Target, a Prevotella polymerase nucleotidyl transferase domain-containing protein: MTTRMKHTDVFSSIRNVAMKLKPENGKIILFGSQARGDAHENSDWDILVLLDKDKIEVIDHDKFTYPFWELGWEINAMIHPIVYTSKEWSTLSHTSFRDNVELYGIVLC

Starting binder, a nanobody: QVQLQESGGGLVQAGGSLRLSCTTSGFISNQYTMSWFRQAPGEEREFVGAIVVLWGDTDYADSVKGRFTISRDNAKNTFYLQMNSLKTEDTAVYYCAKDNDQASPWSELSYDYWGQGTQVTVSS

In silico complex, binder last:
């Protein structure tokens, strides 16, 4: 049985959504097991959205999370977006979370 | 510095088998795609198959599905193309190629590094 491009197809779909959202002076990053290469079947696709602003408003959260949730429903993938400001992200220095994202994360846009 | 070298080409009888090797050097990440392409005289280079190393995903051109298999050795520095049930139409120069970005694995434009190629000739 030939293995299909299952992960590559999901990744491409996520990147397409990220490019459509393309935050001004921000980033969208794949992290977690899918970015490290140690994912199991059914592992989540962890997405970090970094926004260049002081605070996350409800409209920002919805704008940058709902398209990923909707994609997950469409393609039957577990896609988990989280949103931080660049300021919040900077305060996570010296945490294993930030260190792992910086080391293994794959920038989507 | 990334370097790719193909080997294992040659003359084989139709219905026979051949295994090509692609040895890589100067690379330490698993965030890349390795692929095989082939080019017959007077033809454009065509996709044969790929492995996306990060996830182990593989895909093959329809013309070779079920006959060709890409694999990777345990040391992860050599990739193989096992070619079974060879046909005269498989005669071509075979190239291995590498990208760094998880780009579209089917397009030759996605690949930054190419080997020199190895000739495979399938006789009737």
């Amino acid at each position: 049985m030939t293995t299909r491009m299952k992960h590559t197809d999901v990744f491409s779909s996520i990147r397409n959504v990220a490019m459509k959202l393309k935050p001004e002076n921000g980033k969208i990053i794949l992290f977690g097991s899918q970015a490290r290469g140690d994912a199991h079947e059914n592992s989540d696709w962890d997405i970090l959205v970094l926004l260049d602003k002081d605070k996350i408003e409800v409209i920002d959260h919805d704008k940058f999370t709902y398209p990923f949730w909707e994609l997950g429903w469409e393609i039957n993938a577990m896609i988990h977006p989280i949103v931080y400001t660049s300021k919040e992200w900077s305060t996570l220095s010296h945490t294993s979370f930030r260190d792992n994202v910086e080391l293994y994360g794959i920038v989507l846009c | 510095q990334v370097q790719l070298q193909e080997s294992g080409g040659g003359l084989v009888q139709a219905g026979g088998s051949l295994r090509l090797s692609c040895t890589t050097s100067g690379f330490i990440s698993n965030q890349y795609t390795m692929s095989w392409f082939r080019q017959a005289p007077g033809e454009e280079r065509e996709f044969v198959g790929a492995i996306v190393v990060l996830w182990g995903d593989t895909d093959y051109a329809d013309s070779v599905k079920g006959r060709f298999t890409i694999s990777r050795d345990n040391a992860k520095n050599t990739f193989y193309l096992q070619m079974n049930s060879l046909k005269t139409e498989d005669t071509a120069v075979y190239y291995c190629a590498k990208d760094n970005d998880q780009a579209s694995p089917w397009s030759e434009l996605s690949y930054d590094y190419w080997g020199q190629g190895t000739q495979v000739t399938v006789s009737s």

The site combines the target's helical His7, Thr8, Phe11 and Arg15 with its Gln34 to Gly37 stretch and the strand residues Trp45 and Ile106. The starting binder reaches it mainly through CDR2. Numbering is sequential along each chain and follows no antibody scheme. All structures and outcomes here are computed, not measured.

## G56L+D57L+P105V

Carrying G56L+D57L+P105V, the binder is predicted to interact far more weakly than the starting design. In CDR2, Gly56 gains a side chain, and leucine cannot reproduce Asp57's hydrogen bonds to target His7 and Thr8. CDR3 loses Pro105, which rests on target Met5. No reliable pose emerges.

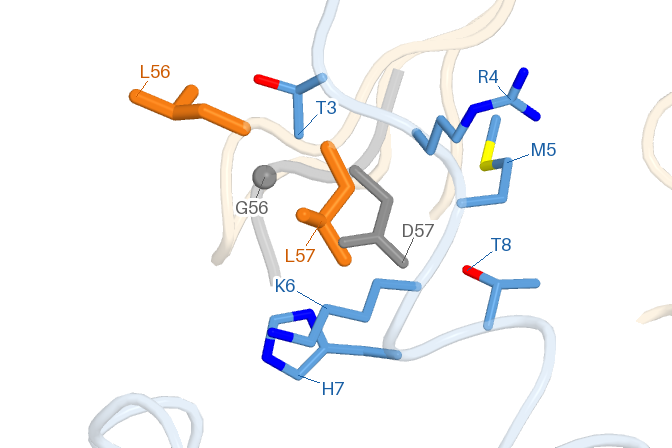
D57L and G56L overlaid on the earlier pose near target Met5 to Thr8, with old side chains gray, new ones orange and target residues blue. Each close-up shows one of several predicted models, with close polar atoms joined by dashes; the text follows the consensus of the predictions, so the two can differ.

## V52Y+G56S+D57Q

The V52Y+G56S+D57Q change greatly hurts predicted binding. A bulky ring replaces CDR2's Val52 beside target Met5, Gly56 becomes less flexible, and a longer, neutral amide replaces Asp57. The binder cannot be placed with confidence, and no single edit can be blamed.

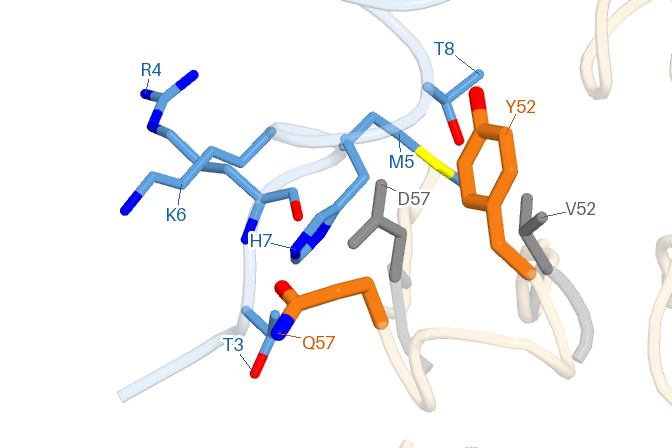
D57Q and V52Y overlaid on the earlier pose near target Met5, His7 and Thr8.

## W55N+D57T+W106T

With W55N+D57T+W106T, modelled binding deteriorates sharply. Besides Asp57, CDR2 loses Trp55, which lies against target His7, Thr8, Phe11 and Trp45 and hydrogen-bonds to the Gln34 backbone. CDR3's Trp106 only grazes the target, so the CDR2 losses seem likelier causes, though the pose is uncertain.

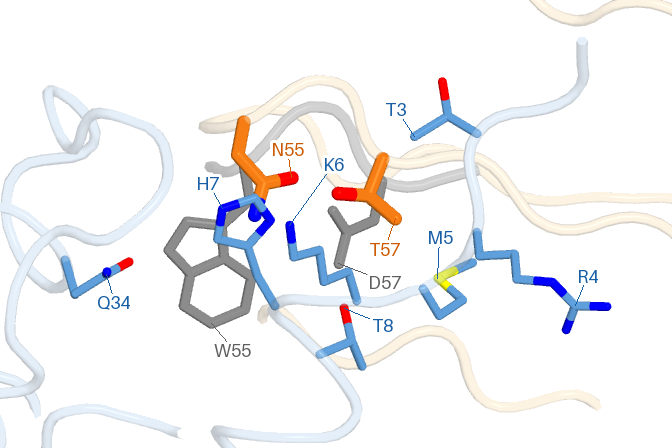
D57T and W55N overlaid on the earlier pose near target His7, Thr8 and Gln34.

## Q102V

The Q102V edit boosts predicted affinity and is carried forward. In CDR3, Gln102 only brushes target Arg15, whereas valine settles against target Phe11 and Ile106, plausibly covering a hydrophobic patch. Binder Asn30 and Gln31 also gain hydrogen bonds to the target backbone, while CDR2 gives up some contact with target Met5 and His7.

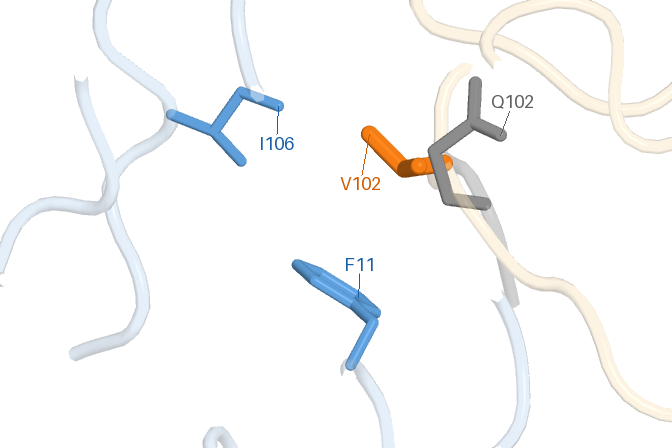
Q102V with target Phe11 and Ile106.

## D57L

D57L alone is computed to be strongly destabilizing for binding. Binder Asp57 hydrogen-bonds to the backbone of target His7 and Thr8 and to the Thr8 side chain. A carboxylate suits exposed backbone amides where a helix begins; leucine cannot accept these bonds, which probably explains why no dependable pose remains.

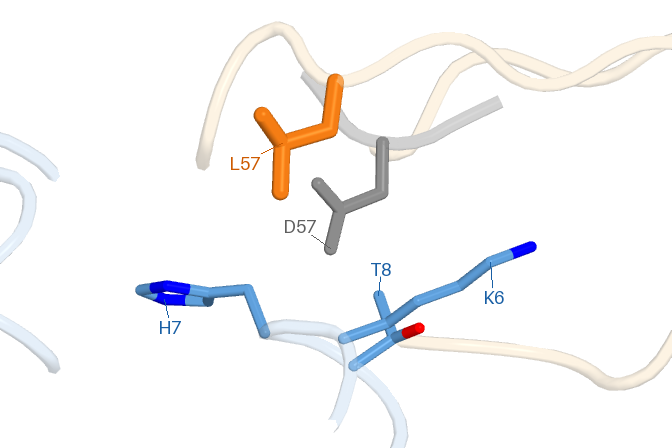
D57L with target Lys6, His7 and Thr8.

## A103H

Carrying A103H, the binder forms a weaker predicted interaction than the best design so far. CDR3's Ala103 touches target Phe11, and its backbone hydrogen-bonds to target Arg15. Histidine keeps Phe11 and reaches Thr8 but loses that bond, suggesting that the larger ring displaces the loop.

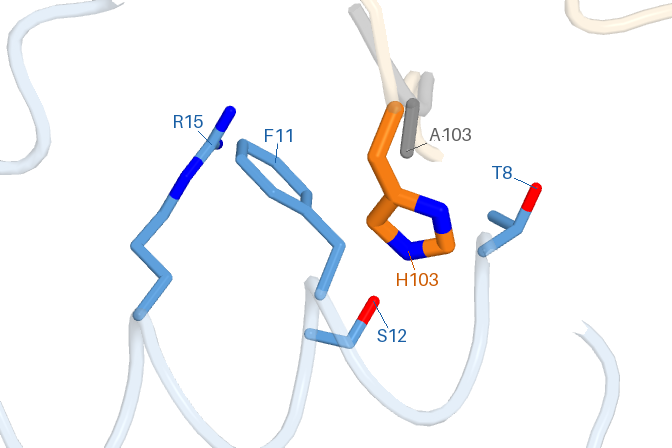
A103H with target Thr8, Phe11, Ser12 and Arg15.

## Q31F

The Q31F change helps predicted binding and is kept. CDR1's Gln31 hydrogen-bonds to the backbone of target Ala35 and Tyr104. Phenylalanine gives up those bonds, retains contact with target Ile106 and adds Phe11 as the pose shifts. Hydrophobic burial appears to outweigh the polar losses in this setting.

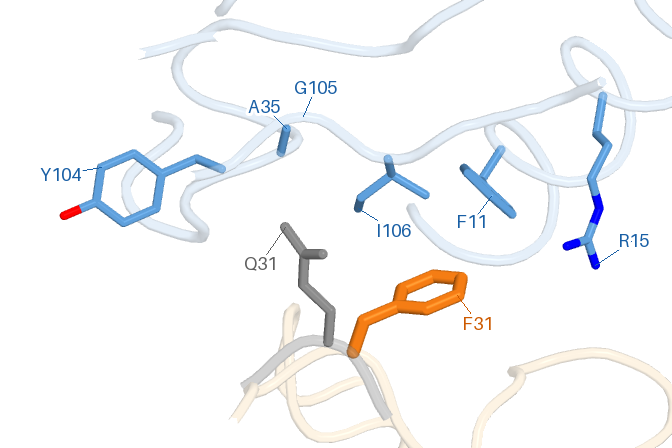
Q31F with target Phe11, Ala35, Tyr104 and Ile106.

## S104I

With S104I, modelled binding holds steady, and the edit is not retained here. CDR3's Ser104 has no lasting target contact, while isoleucine leans on target Thr8. Binder Val102 loses its own contact with Thr8, so the changes may cancel.

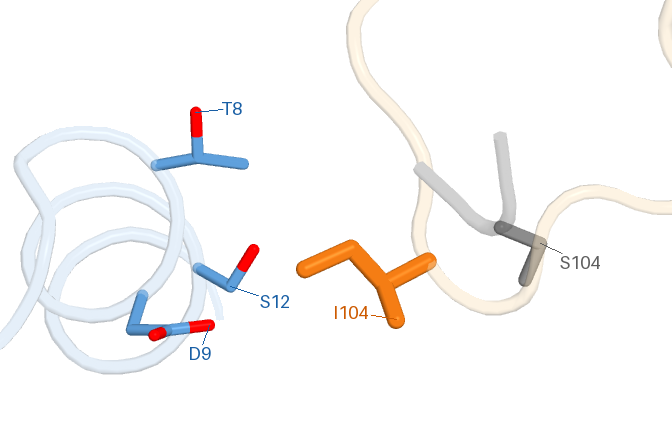
S104I with target Thr8, Asp9 and Ser12.

## D101T

The D101T edit leaves predicted affinity about level and is not kept. CDR3's Asp101 forms a salt bridge with target Arg15. With threonine, the backbones of binder residues 101 and 102 hydrogen-bond to that arginine, perhaps compensating for the lost charge.

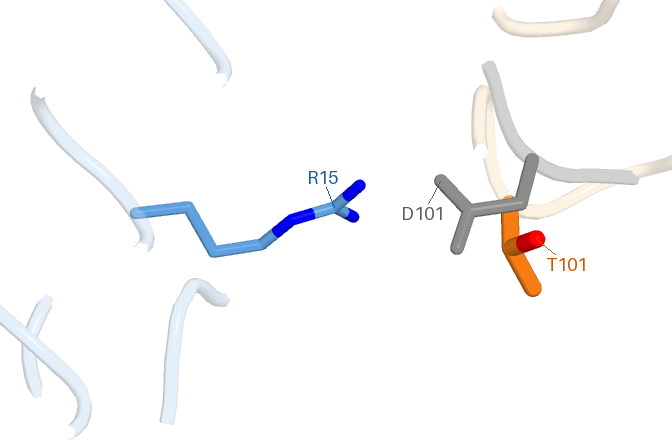
D101T with target Arg15.

## D101S

D101S is computed to be neutral for binding, so Asp101 stays. Backbone hydrogen bonds again replace the salt bridge to target Arg15, and binder Thr58 gains a bond to target Arg4. The charge at binder position 101 seems dispensable when a small polar residue takes over.

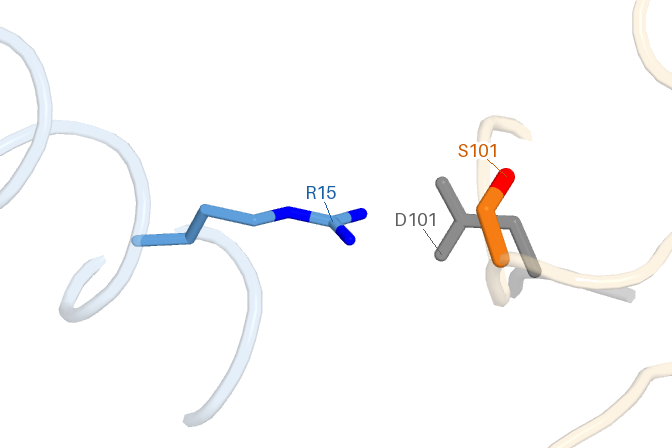
D101S with target Arg15.

## F31Q+S104I+P105S

Carrying F31Q+S104I+P105S, the binder forms a stronger predicted interaction and becomes the best design so far. The pose shifts, and Gln31 regains its bonds to the backbone of target Ala35 and Tyr104. In CDR3, Ser105 lacks proline's contact with target Met5, but Ile104 rests on target Thr8, and the Val102 and Ile104 backbones hydrogen-bond to that threonine. Removing proline may let the loop settle there, although this variant does not separate the edits.

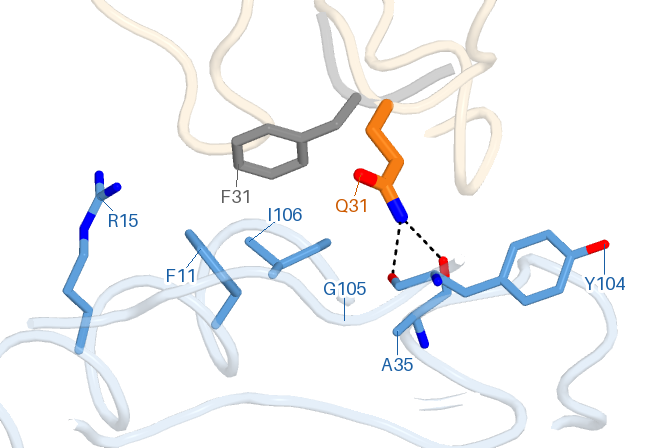
F31Q with target Phe11, Ala35, Tyr104 and Ile106.

## V52L+D59E+A103L

The V52L+D59E+A103L change badly hurts predicted binding. Each edit enlarges a binder residue already in contact: Val52 with target Thr8, Asp59 through a salt bridge with Lys6, and Ala103 with Phe11. Crowding is plausible, but there is no trustworthy pose to confirm it.

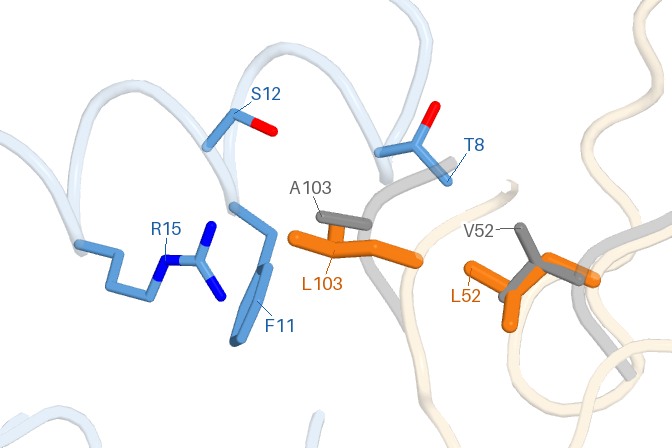
A103L and V52L with target Thr8, Phe11, Ser12 and Arg15.

## L54F

With L54F, modelled binding falls far below the best design so far. CDR2's Leu54 sits against Gly37 in a target loop. Phenylalanine keeps that contact and adds target Arg36, so the contacts do not explain the drop.

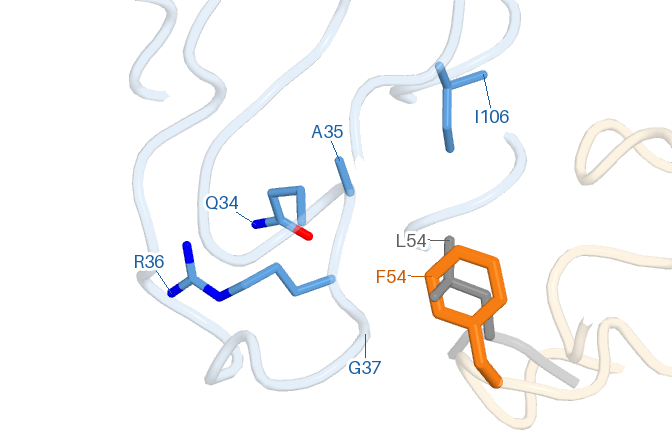
L54F with target Gln34 to Gly37 and Ile106.

## A103G

The A103G edit severely compromises predicted affinity. Without alanine's methyl group, this CDR3 residue leaves target Phe11 and only skims Thr8. The backbone bonds from binder Val102 and Ile104 to Thr8 also disappear, suggesting that glycine loosens the loop.

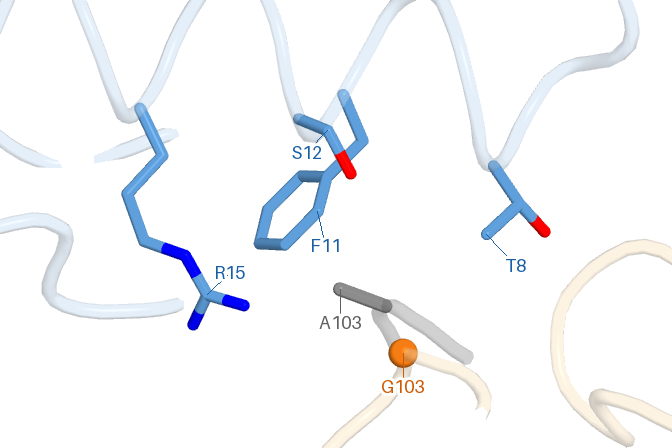
A103G with target Thr8, Phe11, Ser12 and Arg15.

## Q31F with Ile104 and Ser105 present

Q31F is computed to be strongly destabilizing for binding in this background. Phenylalanine again trades bonds to target Ala35 and Tyr104 for contact with Phe11. This time binder Ala103 loses Phe11 and Ile104 loses target Thr8. The ring that helped earlier may conflict with the new CDR3 arrangement.

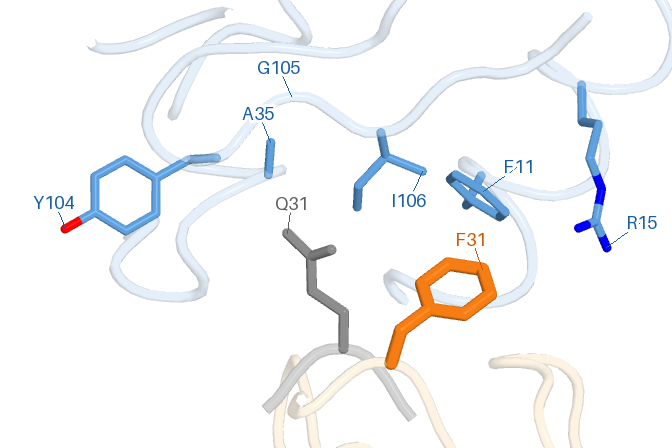
Q31F with target Phe11, Ala35, Tyr104 and Ile106.

## Q31M+V52Y+D101L

Carrying Q31M+V52Y+D101L, the binder is expected to interact far more weakly. The edits remove Gln31's hydrogen-bonding amide, put a large ring beside target Thr8 and replace the acidic partner of target Arg15 with a hydrocarbon. No clear pose results, and their separate effects are unknown.

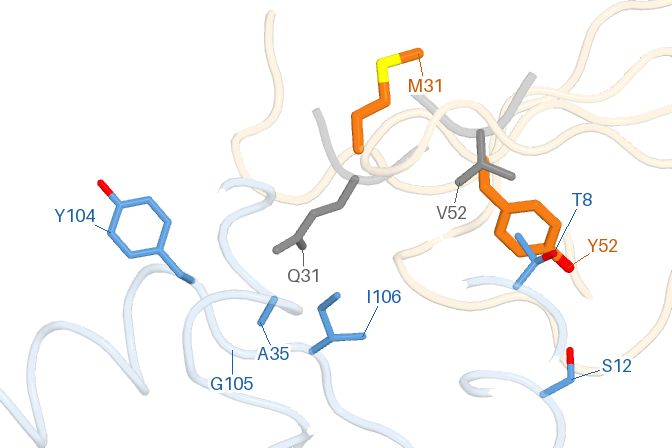
Q31M and V52Y with target Thr8, Ala35, Tyr104 and Ile106.

## L54M+D57N+D59E

The L54M+D57N+D59E change greatly hurts predicted binding. Asparagine keeps Asp57's shape but not its charge, while the other CDR2 edits alter the partners of target Gly37 and Lys6. The pose is unresolved, and any of these edits could contribute.

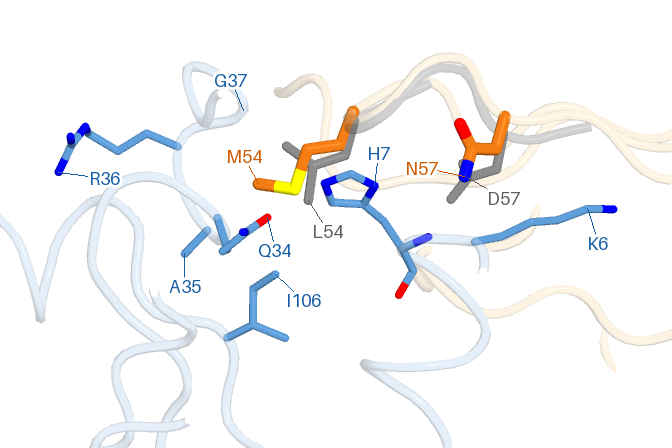
D57N and L54M overlaid on the earlier pose near target Lys6, His7 and Gln34 to Gly37.

## N30L+W55Y+D57G

With N30L+W55Y+D57G, modelled binding deteriorates steeply, leaving no convincing pose. CDR1's Asn30 scarcely reaches target Arg36. Shrinking binder Trp55's ring and removing Asp57's grip on the target backbone therefore seem the likelier causes.

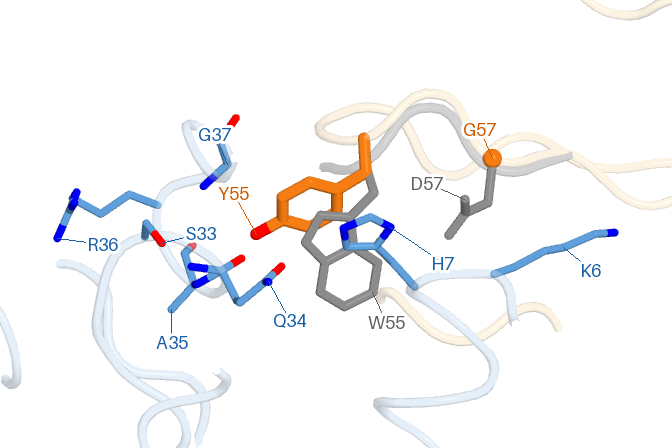
W55Y and D57G overlaid on the earlier pose near target Lys6, His7 and Ser33 to Gly37.

## T58I

The T58I edit spares predicted affinity but is not carried forward. This CDR2 residue hydrogen-bonds to target Lys6 through its backbone both before and after, which probably explains why the swap matters little.

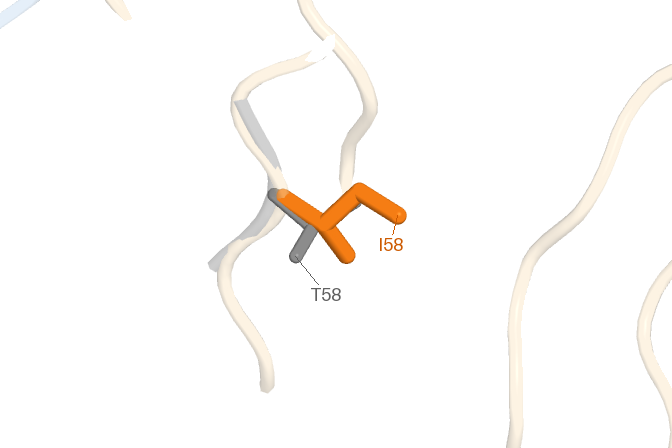
T58I, with no target residue near enough to draw.

## The best design and what the target wants

The best design overall comes from the F31Q+S104I+P105S variant and differs from the start by Q102V+S104I+P105S. It is predicted to bind far better than the start, with a confidently modelled interface.

Final sequence: QVQLQESGGGLVQAGGSLRLSCTTSGFISNQYTMSWFRQAPGEEREFVGAIVVLWGDTDYADSVKGRFTISRDNAKNTFYLQMNSLKTEDTAVYYCAKDNDVAISWSELSYDYWGQGTQVTVSS

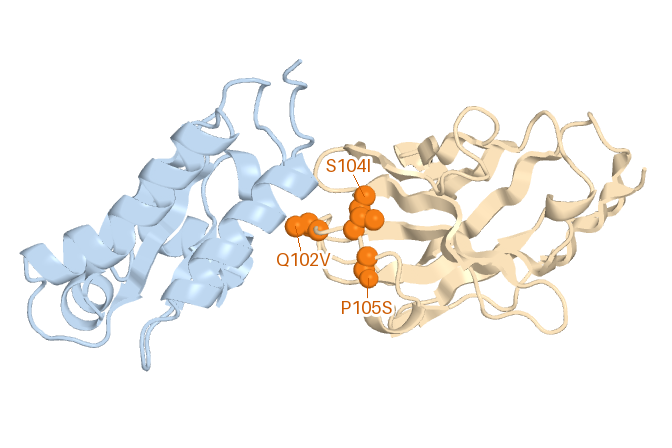
The final complex, with the target pale blue, the binder pale orange and side chains that differ from the start as orange spheres.

The predictions favor a CDR2 with aspartate at 57, hydrogen-bonding to the backbone of target His7 and Thr8, and leucine at 54 against target Gry37. They also support keeping Trp55 for broad aromatic contact, compact Val52 beside target Thr8 and Asp59 opposite target Lys6, although these three are only changed alongside other edits.

In CDR3, they favor small hydrophobic side chains, Val102 and Ala103, against target Phe11. Ile104 and Ser105 together accompany a loop backbone that bonds to target Thr8. With that loop, CDR1 position 31 is best as glutamine, reaching the backbone of target Ala35 and Tyr104; phenylalanine is favored only with the earlier CDR3. Binder position 101 tolerates serine or threonine, and 58 tolerates isoleucine.

The predictions argue against replacing Asp57, putting phenylalanine at 54, changing Ala103 to glycine or histidine, or enlarging several contacting side chains at once.